The target is a Ruminococcus protein annotated as the substrate-binding protein of a branched-chain amino acid ABC transporter; the sequence here may be just one domain of it.

Target sequence: MAVTDVNVIDGIAFDDDNKTLIMEIYDHLHFEGKFEFDHIVILQDKLNTYLWYIESKQYADIYPDKQFDNFVINIHFRYEITENCKKYINVSNQKLSVLNIKIVSYLNTIDTE

The site is a helical surface. One stretch presents the hydrophobic F37 and V41 among the polar K34, D38, Q44, D45 and N48, and another contributes N84, K87, Y88, V91 and K95. The binder is a 120-residue nanobody, numbered sequentially along its chain rather than by an antibody scheme.

Starting binder: QVQLQESGGGLVQPGGSLRLSCTASESTLNINNMGWYRQISGKERELVARINVFIGLTDYSDSVKGRFTITRDNTKNTVYLQMNSLKRGDTAVYYCNALLYGGMGTEDIWGQGTQVTVSS

Modelled complex:
Amino acid sequence: MAVTDVNVIDGIAFDDDNKTLIMEIYDHLHFEGKFEFDHIVILQDKLNTYLWYIESKQYADIYPDKQFDNFVINIHFRYEITENCKKYINVSNQKLSVLNIKIVSYLNTIDTE
Amino acid sequence: QVQLQESGGGLVQPGGSLRLSCTASESTLNINNMGWYRQISGKERELVARINVFIGLTDYSDSVKGRFTITRDNTKNTVYLQMNSLKRGDTAVYYCNALLYGGMGTEDIWGQGTQVTVSS
Repeated sequence: MAVTDVNVIDGIAFDDDNKTLIMEIYDHLHFEGKFEFDHIVILQDKLNTYLWYIESKQYADIYPDKQFDNFVINIHFRYEITENCKKYINVSNQKLSVLNIKIVSYLNTIDTE
Repeated sequence: QVQLQESGGGLVQPGGSLRLSCTASESTLNINNMGWYRQISGKERELVARINVFIGLTDYSDSVKGRFTITRDNTKNTVYLQMNSLKRGDTAVYYCNALLYGGMGTEDIWGQGTQVTVSS
């Protein structure tokens, strides 16, 4: 599952000690040329699915014995993010902090051994 | 329900300028992207310019790059298209577009269109 599968959650993990639901996005897309605009739109769509999942409490039916105070969305980028993508993440974090939702970005190169 | 109101079209001579505006009817936490498309008579609707209203990133079709500028005023829920150095080939109906995010997915919202005619 990946960022292009807009209507699915790519992965879920738990930090039970901190009552945190951890959600994963795997973003395999490049940012070259005119595709940067479309890539950010795809990421916006994916994040809207995650925010709806949290807002509608879809986790409660699946994990009825867990309680969550905080939500973390980890984005694992294949390619180094652009200044525009950083700006989008920063603006989104500013808007979401009042809801105890945090977005964290990671760079995972495709180099293999 | 979001609705888009376009204005600013009209008749202009080649080389002239026009400014289109498009205002969204409601405060729109669900709109991240707005833009302009045009339909030249006998052709399919094509992208002219679009802007990510969150971050201000713009995208232009090659045919208008350097001549047209899209800008935003988020305080008025409005985007503008400044059209300079107009050519007869720019004659078209211009449609405002917004990309609306709902809980069930992404939806395009369109204005009614405004005619731009470049003619001597």

At the start, the binder's CDR1 meets target Q44, its CDR2 spans target F37 and Y88, and its CDR3 lies by target D45 and N48. All structures and binding outcomes below are computed, and none is measured. Every replacement is made in the binder, on the running best.

## Variant 1: N32Q

With N32Q in place, the target is predicted to be engaged about as well as by the starting design, which remains the running best. Asparagine and glutamine at this CDR1 position both rest against target Q44. The longer side chain keeps the amide and finds no new partner.

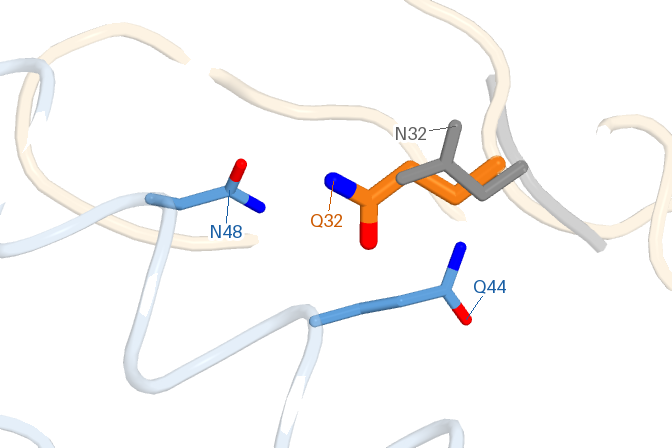
N32Q beside target Q44 and N48, with the old side chain in gray, the new one in orange and target residues in blue. These views use one predicted model apiece and draw its polar contacts as dashes; the discussion ignores those that don't recur across predictions.

## Variant 2: L57R+T58M+T106R

The L57R+T58M+T106R variant is predicted to bind far less strongly and is dropped. Before the change, CDR2 L57 lies against target E36, F37 and N84, T58 grazes F37, and CDR3 T106 hydrogen-bonds to target D45. The variant has no reliable docking position, so its contacts are unknown. A charge in place of leucine beside the F37 ring may be costly, but no replacement is isolated.

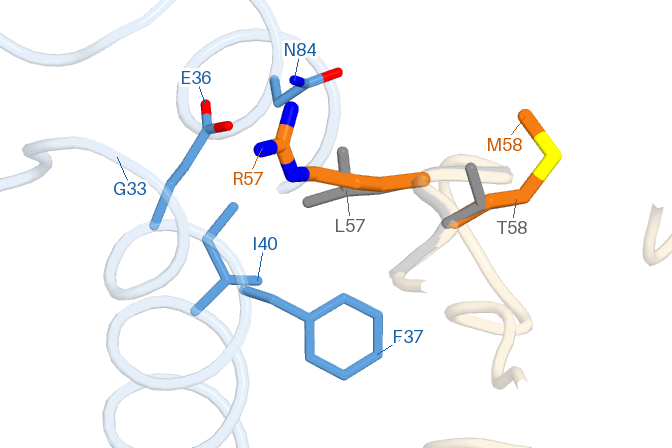
L57R and T58M overlaid on the earlier pose, near target E36, F37, I40 and N84.

## Variant 3: G105R

G105R is classed as affinity-enhancing in the prediction and gives the new running best. The CDR3 glycine has no steady contact, and the arginine only brushes target N48. Nearby, the binder's G103 backbone gains a hydrogen bond to N48 and its M104 settles on target W52, while framework D62 loses its salt bridge to target K34. Replacing a flexible glycine may help by settling the loop.

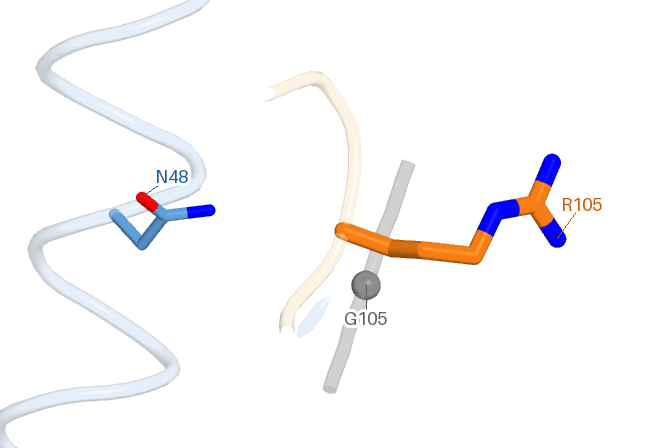
G105R next to target N48.

## Variant 4: I55P+D59W+G102H

The binder bearing I55P+D59W+G102H is expected to stick to the target far worse than the running best, which stays. In CDR2, I55 had covered target N84, K87 and Y88, and D59 had paired with target K34 and touched F37. The G102 backbone in CDR3 had bonded to target N48. No dependable pose emerges. Proline restricts the backbone, and the other replacements add bulk, so any of them could disturb the fit.

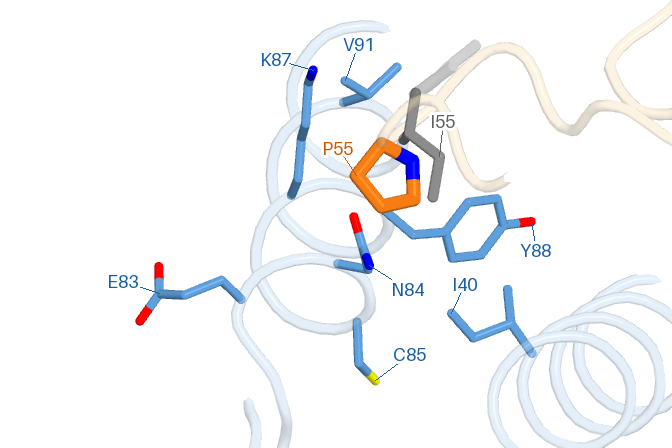
I55P overlaid on the earlier pose, among target I40, N84, K87, Y88 and V91.

## Variant 5: N30D

With N30D in place, predicted engagement of the target is about equal to that of the running best, and the replacement is not kept. Neither residue at this CDR1 position makes steady contact, so the added negative charge apparently has nothing to act on.

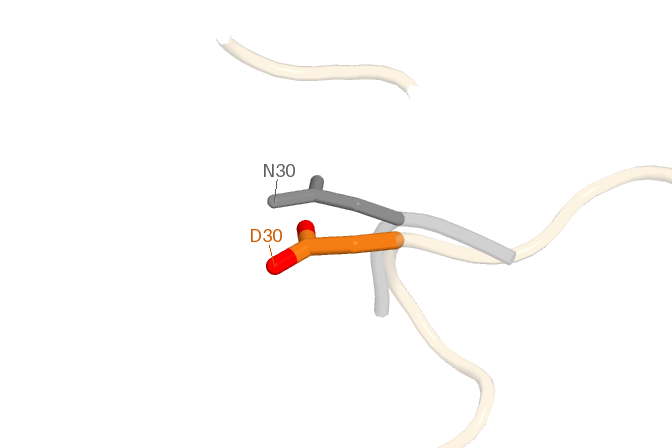
N30D, with no target residue close enough to be drawn.

## Variant 6: N32L+F54Y+I55Q

The N32L+F54Y+I55Q variant is expected to bind much more weakly and is set aside. In the running best, N32 touches target Q44, CDR2 F54 rests on target V91 and K95, and I55 on target N84, K87 and Y88. The model cannot place the variant with confidence. Making the greasy CDR2 tip more polar is a plausible cause, though the lost amide at 32 may also count.

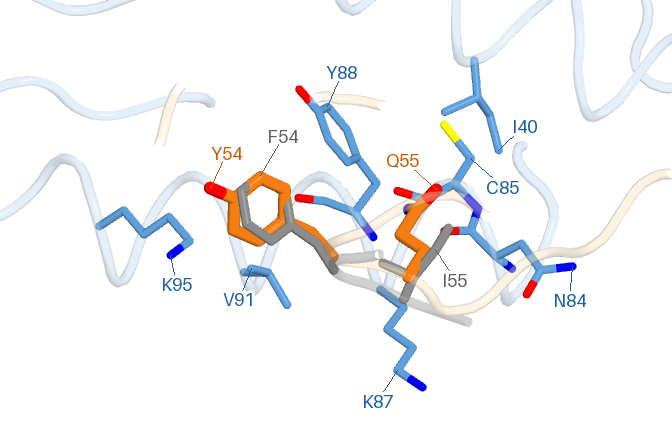
I55Q and F54Y overlaid on the earlier pose, near target N84, K87, Y88, V91 and K95.

## Variant 7: N32T+T58L+Y101I

N32T+T58L+Y101I is computed to be about affinity-neutral, leaving the running best unchanged. T32 only just reaches target Q44, and L58 skims target F37 as threonine did. In CDR3, I101 touches target Q44, D45 and N48, where tyrosine touched only N48. Binder I55 gains target I40 and D62 regains K34, but F54 leaves target V91 and G102 loses its bond to N48. Gains and losses seem to cancel.

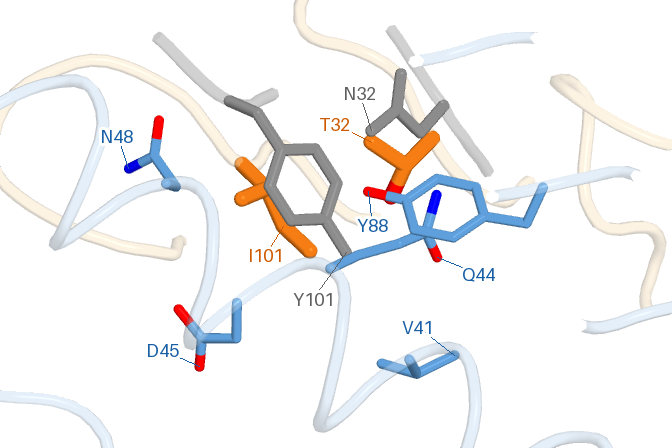
Y101I and N32T near target Q44, D45, N48 and Y88.

## Variant 8: N33L+R50V+G103Q

The binder bearing N33L+R50V+G103Q is predicted to hold the target far less well than the running best and is discarded. CDR1 N33 had only light contact with target F37, V41 and Q44. CDR2 R50 had leaned on F37 and formed a salt bridge with target D38, and the G103 backbone had bonded to target N48. No trustworthy pose results. Valine cannot supply that salt bridge, which makes R50V a suspect, though an unproven one.

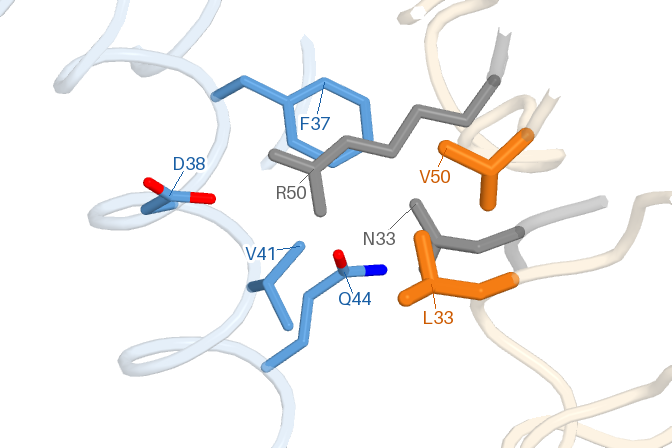
N33L and R50V near target F37, D38, V41 and Q44.

## Variant 9: I51R+D59P+G102S

With I51R+D59P+G102S in place, modelled engagement falls far below the running best, which stands. Binder I51 had hardly reached target F37, D59 had contacted target K34 and F37, and G102 had bonded to target N48. The new pose is too uncertain to read. As in variant 4, both D59 and G102 are replaced, so either may matter. Arginine at 51, normally an inward-facing position, could also upset the nanobody's fold.

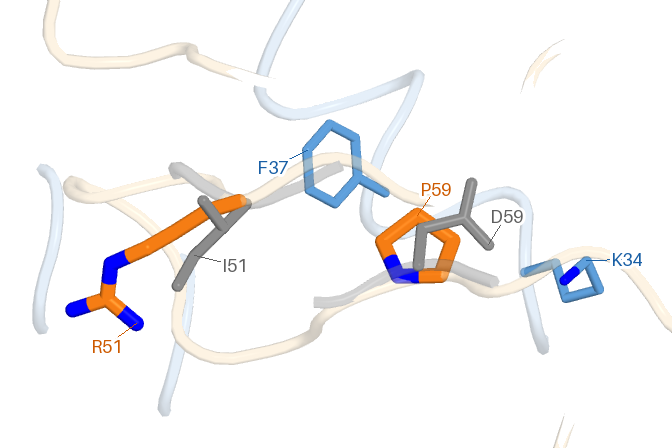
D59P and I51R overlaid on the earlier pose, near target K34 and F37.

## Variant 10: N33L+Y101L+G103S

The N33L+Y101L+G103S variant is predicted to bind more strongly and becomes the running best. L33 sits against target F37 and V41, which asparagine only skimmed. L101 trades tyrosine's contact with target N48 for target L51, K95 and L96, and S103 keeps the backbone bond to N48.

Elsewhere, binder F54 gains target Y88, L100 bonds to N48 through its backbone, and M104 meets target T49. Binder N52 loses its hydrogen bond to target Q44, and D59 and Y60 let go of target K34. Leucines on nonpolar patches plausibly outweigh these polar losses, although the credit belongs to the set.

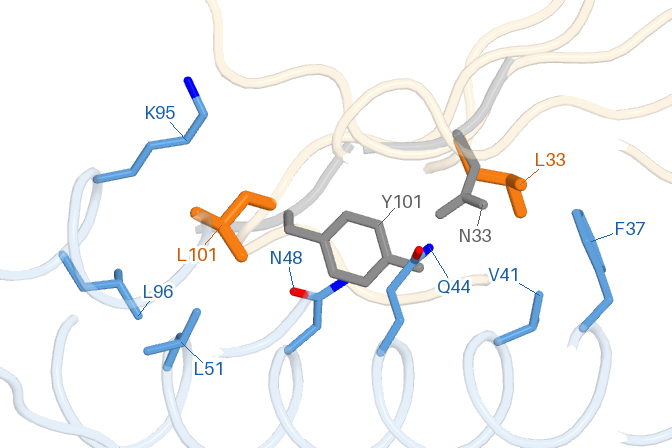
Y101L and N33L near target F37, V41, L51, K95 and L96, with the old binder overlaid on the new pose.

## Variant 11: M104F

The prediction classes M104F as affinity-reducing, so methionine stays. At this CDR3 position methionine contacts target T49, whereas phenylalanine lies on target W52, and binder D62 recovers its salt bridge to target K34. These contacts do not readily explain the decline; the rigid ring may simply fit the loop less well.

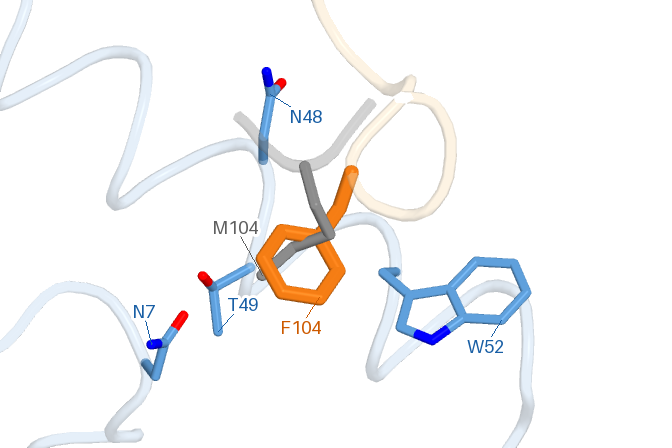
M104F among target N7, N48, T49 and W52.

## Variant 12: T58V+D59W+L101Q

The binder bearing T58V+D59W+L101Q is expected to stick far more poorly than the running best and is not kept. T58 had been marginal to target F37, D59 had touched F37 near the like-charged target D38, and L101 had lain on target L51, K95 and L96. No convincing pose is found. Glutamine is a poor match for a leucine-lined patch, and D59W again accompanies a large drop, but their effects cannot be separated.

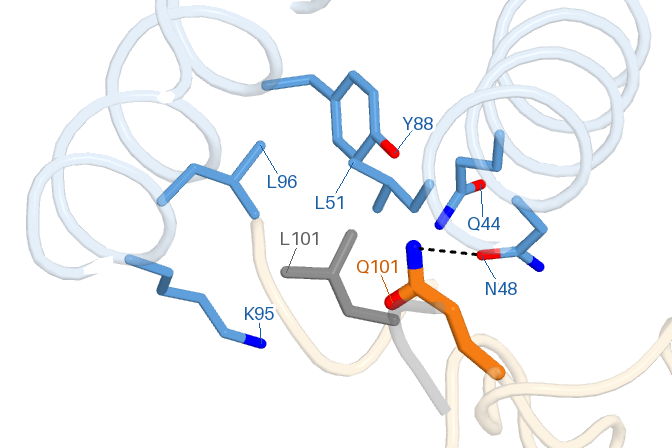
L101Q near target N48, L51, Y88, K95 and L96.

## Variant 13: T58V

With T58V alone, the target is predicted to be engaged about as well as by the running best, which is retained. Valine resembles threonine in shape and likewise only grazes target F37. This points to D59W, L101Q or both as the source of the drop in variant 12.

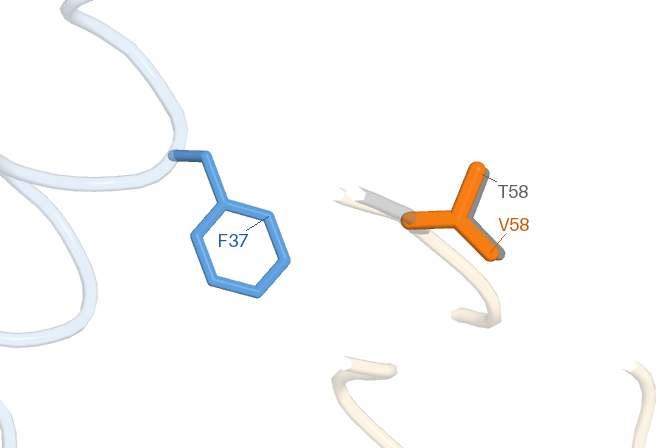
T58V beside target F37.

## Variant 14: N32S+S103T+M104T

The N32S+S103T+M104T variant is computed to bind about as strongly as the running best and does not displace it. S32 keeps the hydrogen bond that N32 now makes to target Q44. T103 touches target E55 instead of bonding to N48, and T104 leaves target T49 and barely reaches W52. Binder R105 loses a salt bridge to target D45 that the running best has acquired. These CDR3 contacts appear dispensable here, so losing T49 is unlikely to explain the M104F result by itself.

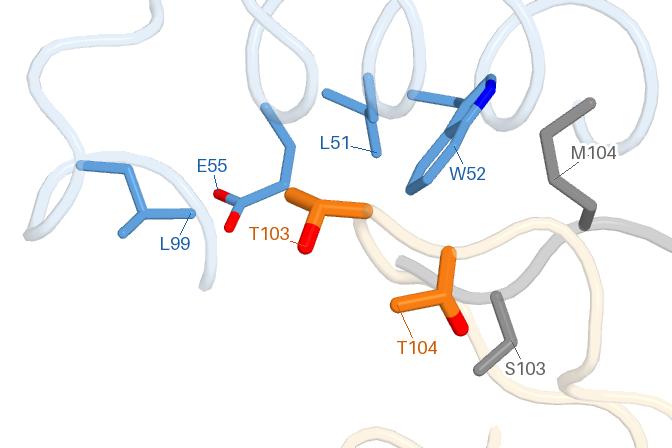
M104T and S103T near target L51, W52, E55 and L99, with the old binder overlaid on the new pose.

## Variant 15: L33R

L33R is computed to be strongly affinity-reducing, and leucine stays. Arginine still touches target F37 but no longer V41. CDR3 also loosens: S103 loses target N48, M104 loses T49, and R105 loses D45. Variant 14 tolerates those same CDR3 losses, so the likelier cause is a long, charged side chain on a hydrophobic patch with no compensating salt bridge.

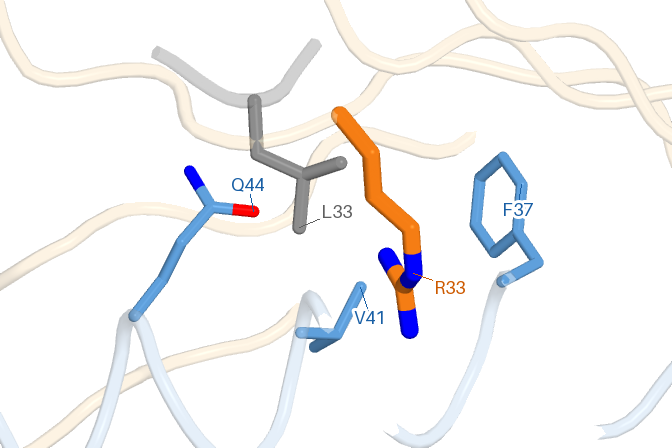
L33R near target F37, V41 and Q44.

## Variant 16: N32Q+N52L+L57M

The binder bearing N32Q+N52L+L57M is predicted to stick better than the running best and takes its place. Q32 still lies against target Q44 but hydrogen-bonds to target N48 and Y88 instead. In CDR2, L52 fits against target F37 and I40, which asparagine only brushed, and M57 adds target E36 to leucine's contacts with F37 and N84. Binder L33 loses target V41, and L100 loses its bond to N48.

Fuller hydrophobic cover around F37 is a plausible reason for the gain. N32Q was neutral alone in variant 1, but its surroundings have since changed, so its share is unknown.

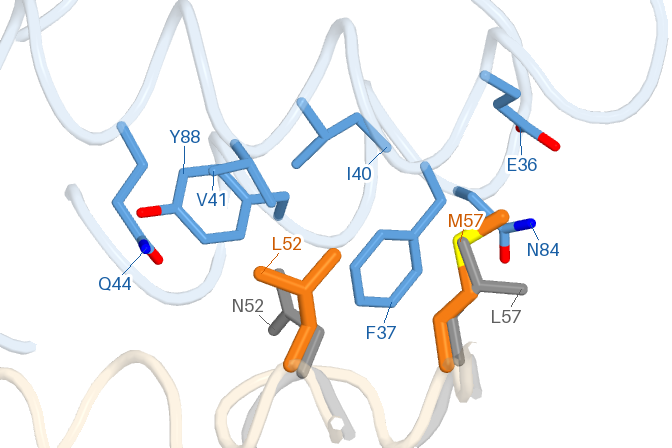
L57M and N52L near target E36, F37, I40, Q44 and N84.

## Variant 17: D59I

With D59I in place, predicted engagement is far worse than that of the running best, so aspartate stays. Isoleucine keeps the contact with target F37 and removes a negative charge near target D38, yet binder R50 loses its salt bridge to D38. D59 may hold R50 in position, which would also fit the large drops in variants carrying tryptophan or proline at 59.

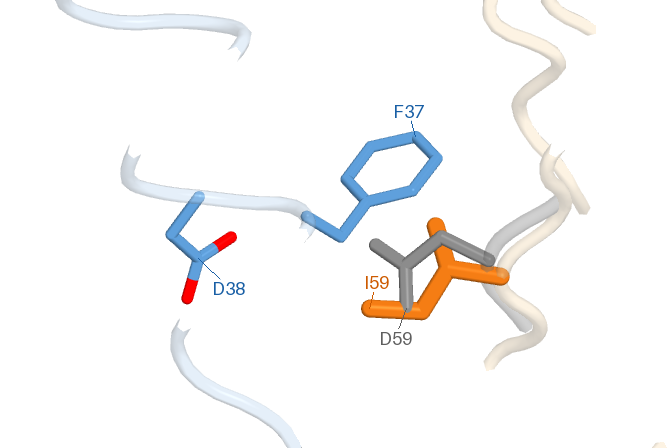
D59I beside target F37 and D38.

## Variant 18: N30D+L52N+F54D

The N30D+L52N+F54D variant is expected to bind far less strongly and is rejected. N30, by now hydrogen-bonded to target K95, gives way to an aspartate that forms a salt bridge with it. N52 keeps target F37 and bonds to Q44 but loses I40. D54 also pairs with K95, bonds to Q44 and keeps V91, but gives up phenylalanine's contacts with target Y88 and S92.

Binder L33 regains target V41 and I55 gains I40, while Q32 loses its bond to Y88 and L101 leaves L96. The new polar contacts apparently fail to repay the lost hydrophobic packing and the cost of stripping water from charges.

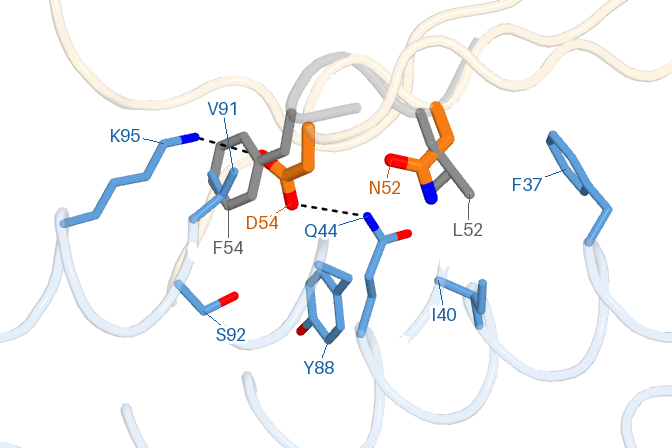
F54D and L52N near target F37, I40, Q44, Y88, V91 and K95.

## The overall best

Variant 16 is the overall best. It carries N32Q+N33L+N52L+L57M+Y101L+G103S+G105R, has a confidently modelled interface, and is predicted to bind far better than the starting design.

Final binder: QVQLQESGGGLVQPGGSLRLSCTASESTLNIQLMGWYRQISGKERELVARILVFIGMTDYSDSVKGRFTITRDNTKNTVYLQMNSLKRGDTAVYYCNALLLGSMRTEDIWGQGTQVTVSS

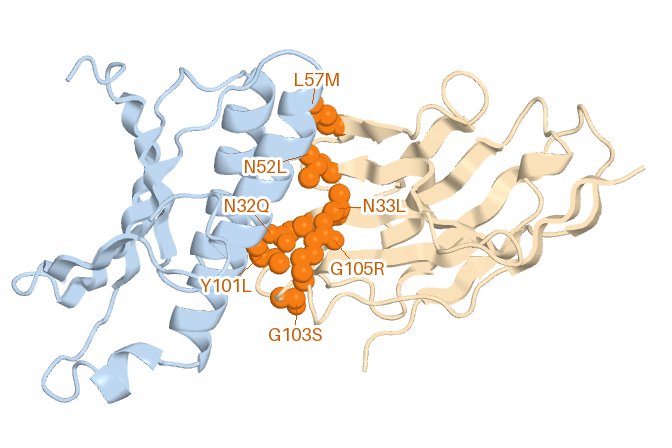
The final complex, with the target in pale blue, the binder in pale orange and the side chains that differ from the start as orange spheres.

## What this target wants

The predictions favor hydrophobic cover over the target's nonpolar patches. Binder L33, L52 and M57 surround target F37, with L52 reaching I40. Binder F54 and I55 cover the helix bearing target Y88 and V91, and L101 meets target L51 and L96. Most of these preferences rest on combined replacements, so they are firmer as a pattern than individually.

Among polar features, the predictions favor keeping binder R50 opposite target D38, with D59 retained despite the nearby like charge. Glutamine at 32 and the backbone at 102 and 103 supply hydrogen bonds to target N48. Arginine is favored over glycine at 105 and, in the final model, pairs with target D45. Position 58 tolerates valine or leucine, and the salt bridges to target K34 appear expendable.

The clearest things to avoid, each tested alone, are arginine at 33, isoleucine at 59 and, less severely, phenylalanine at 104. The predictions also argue against exchanging the hydrophobic side chains of CDR2 for polar or charged ones, even when new salt bridges result.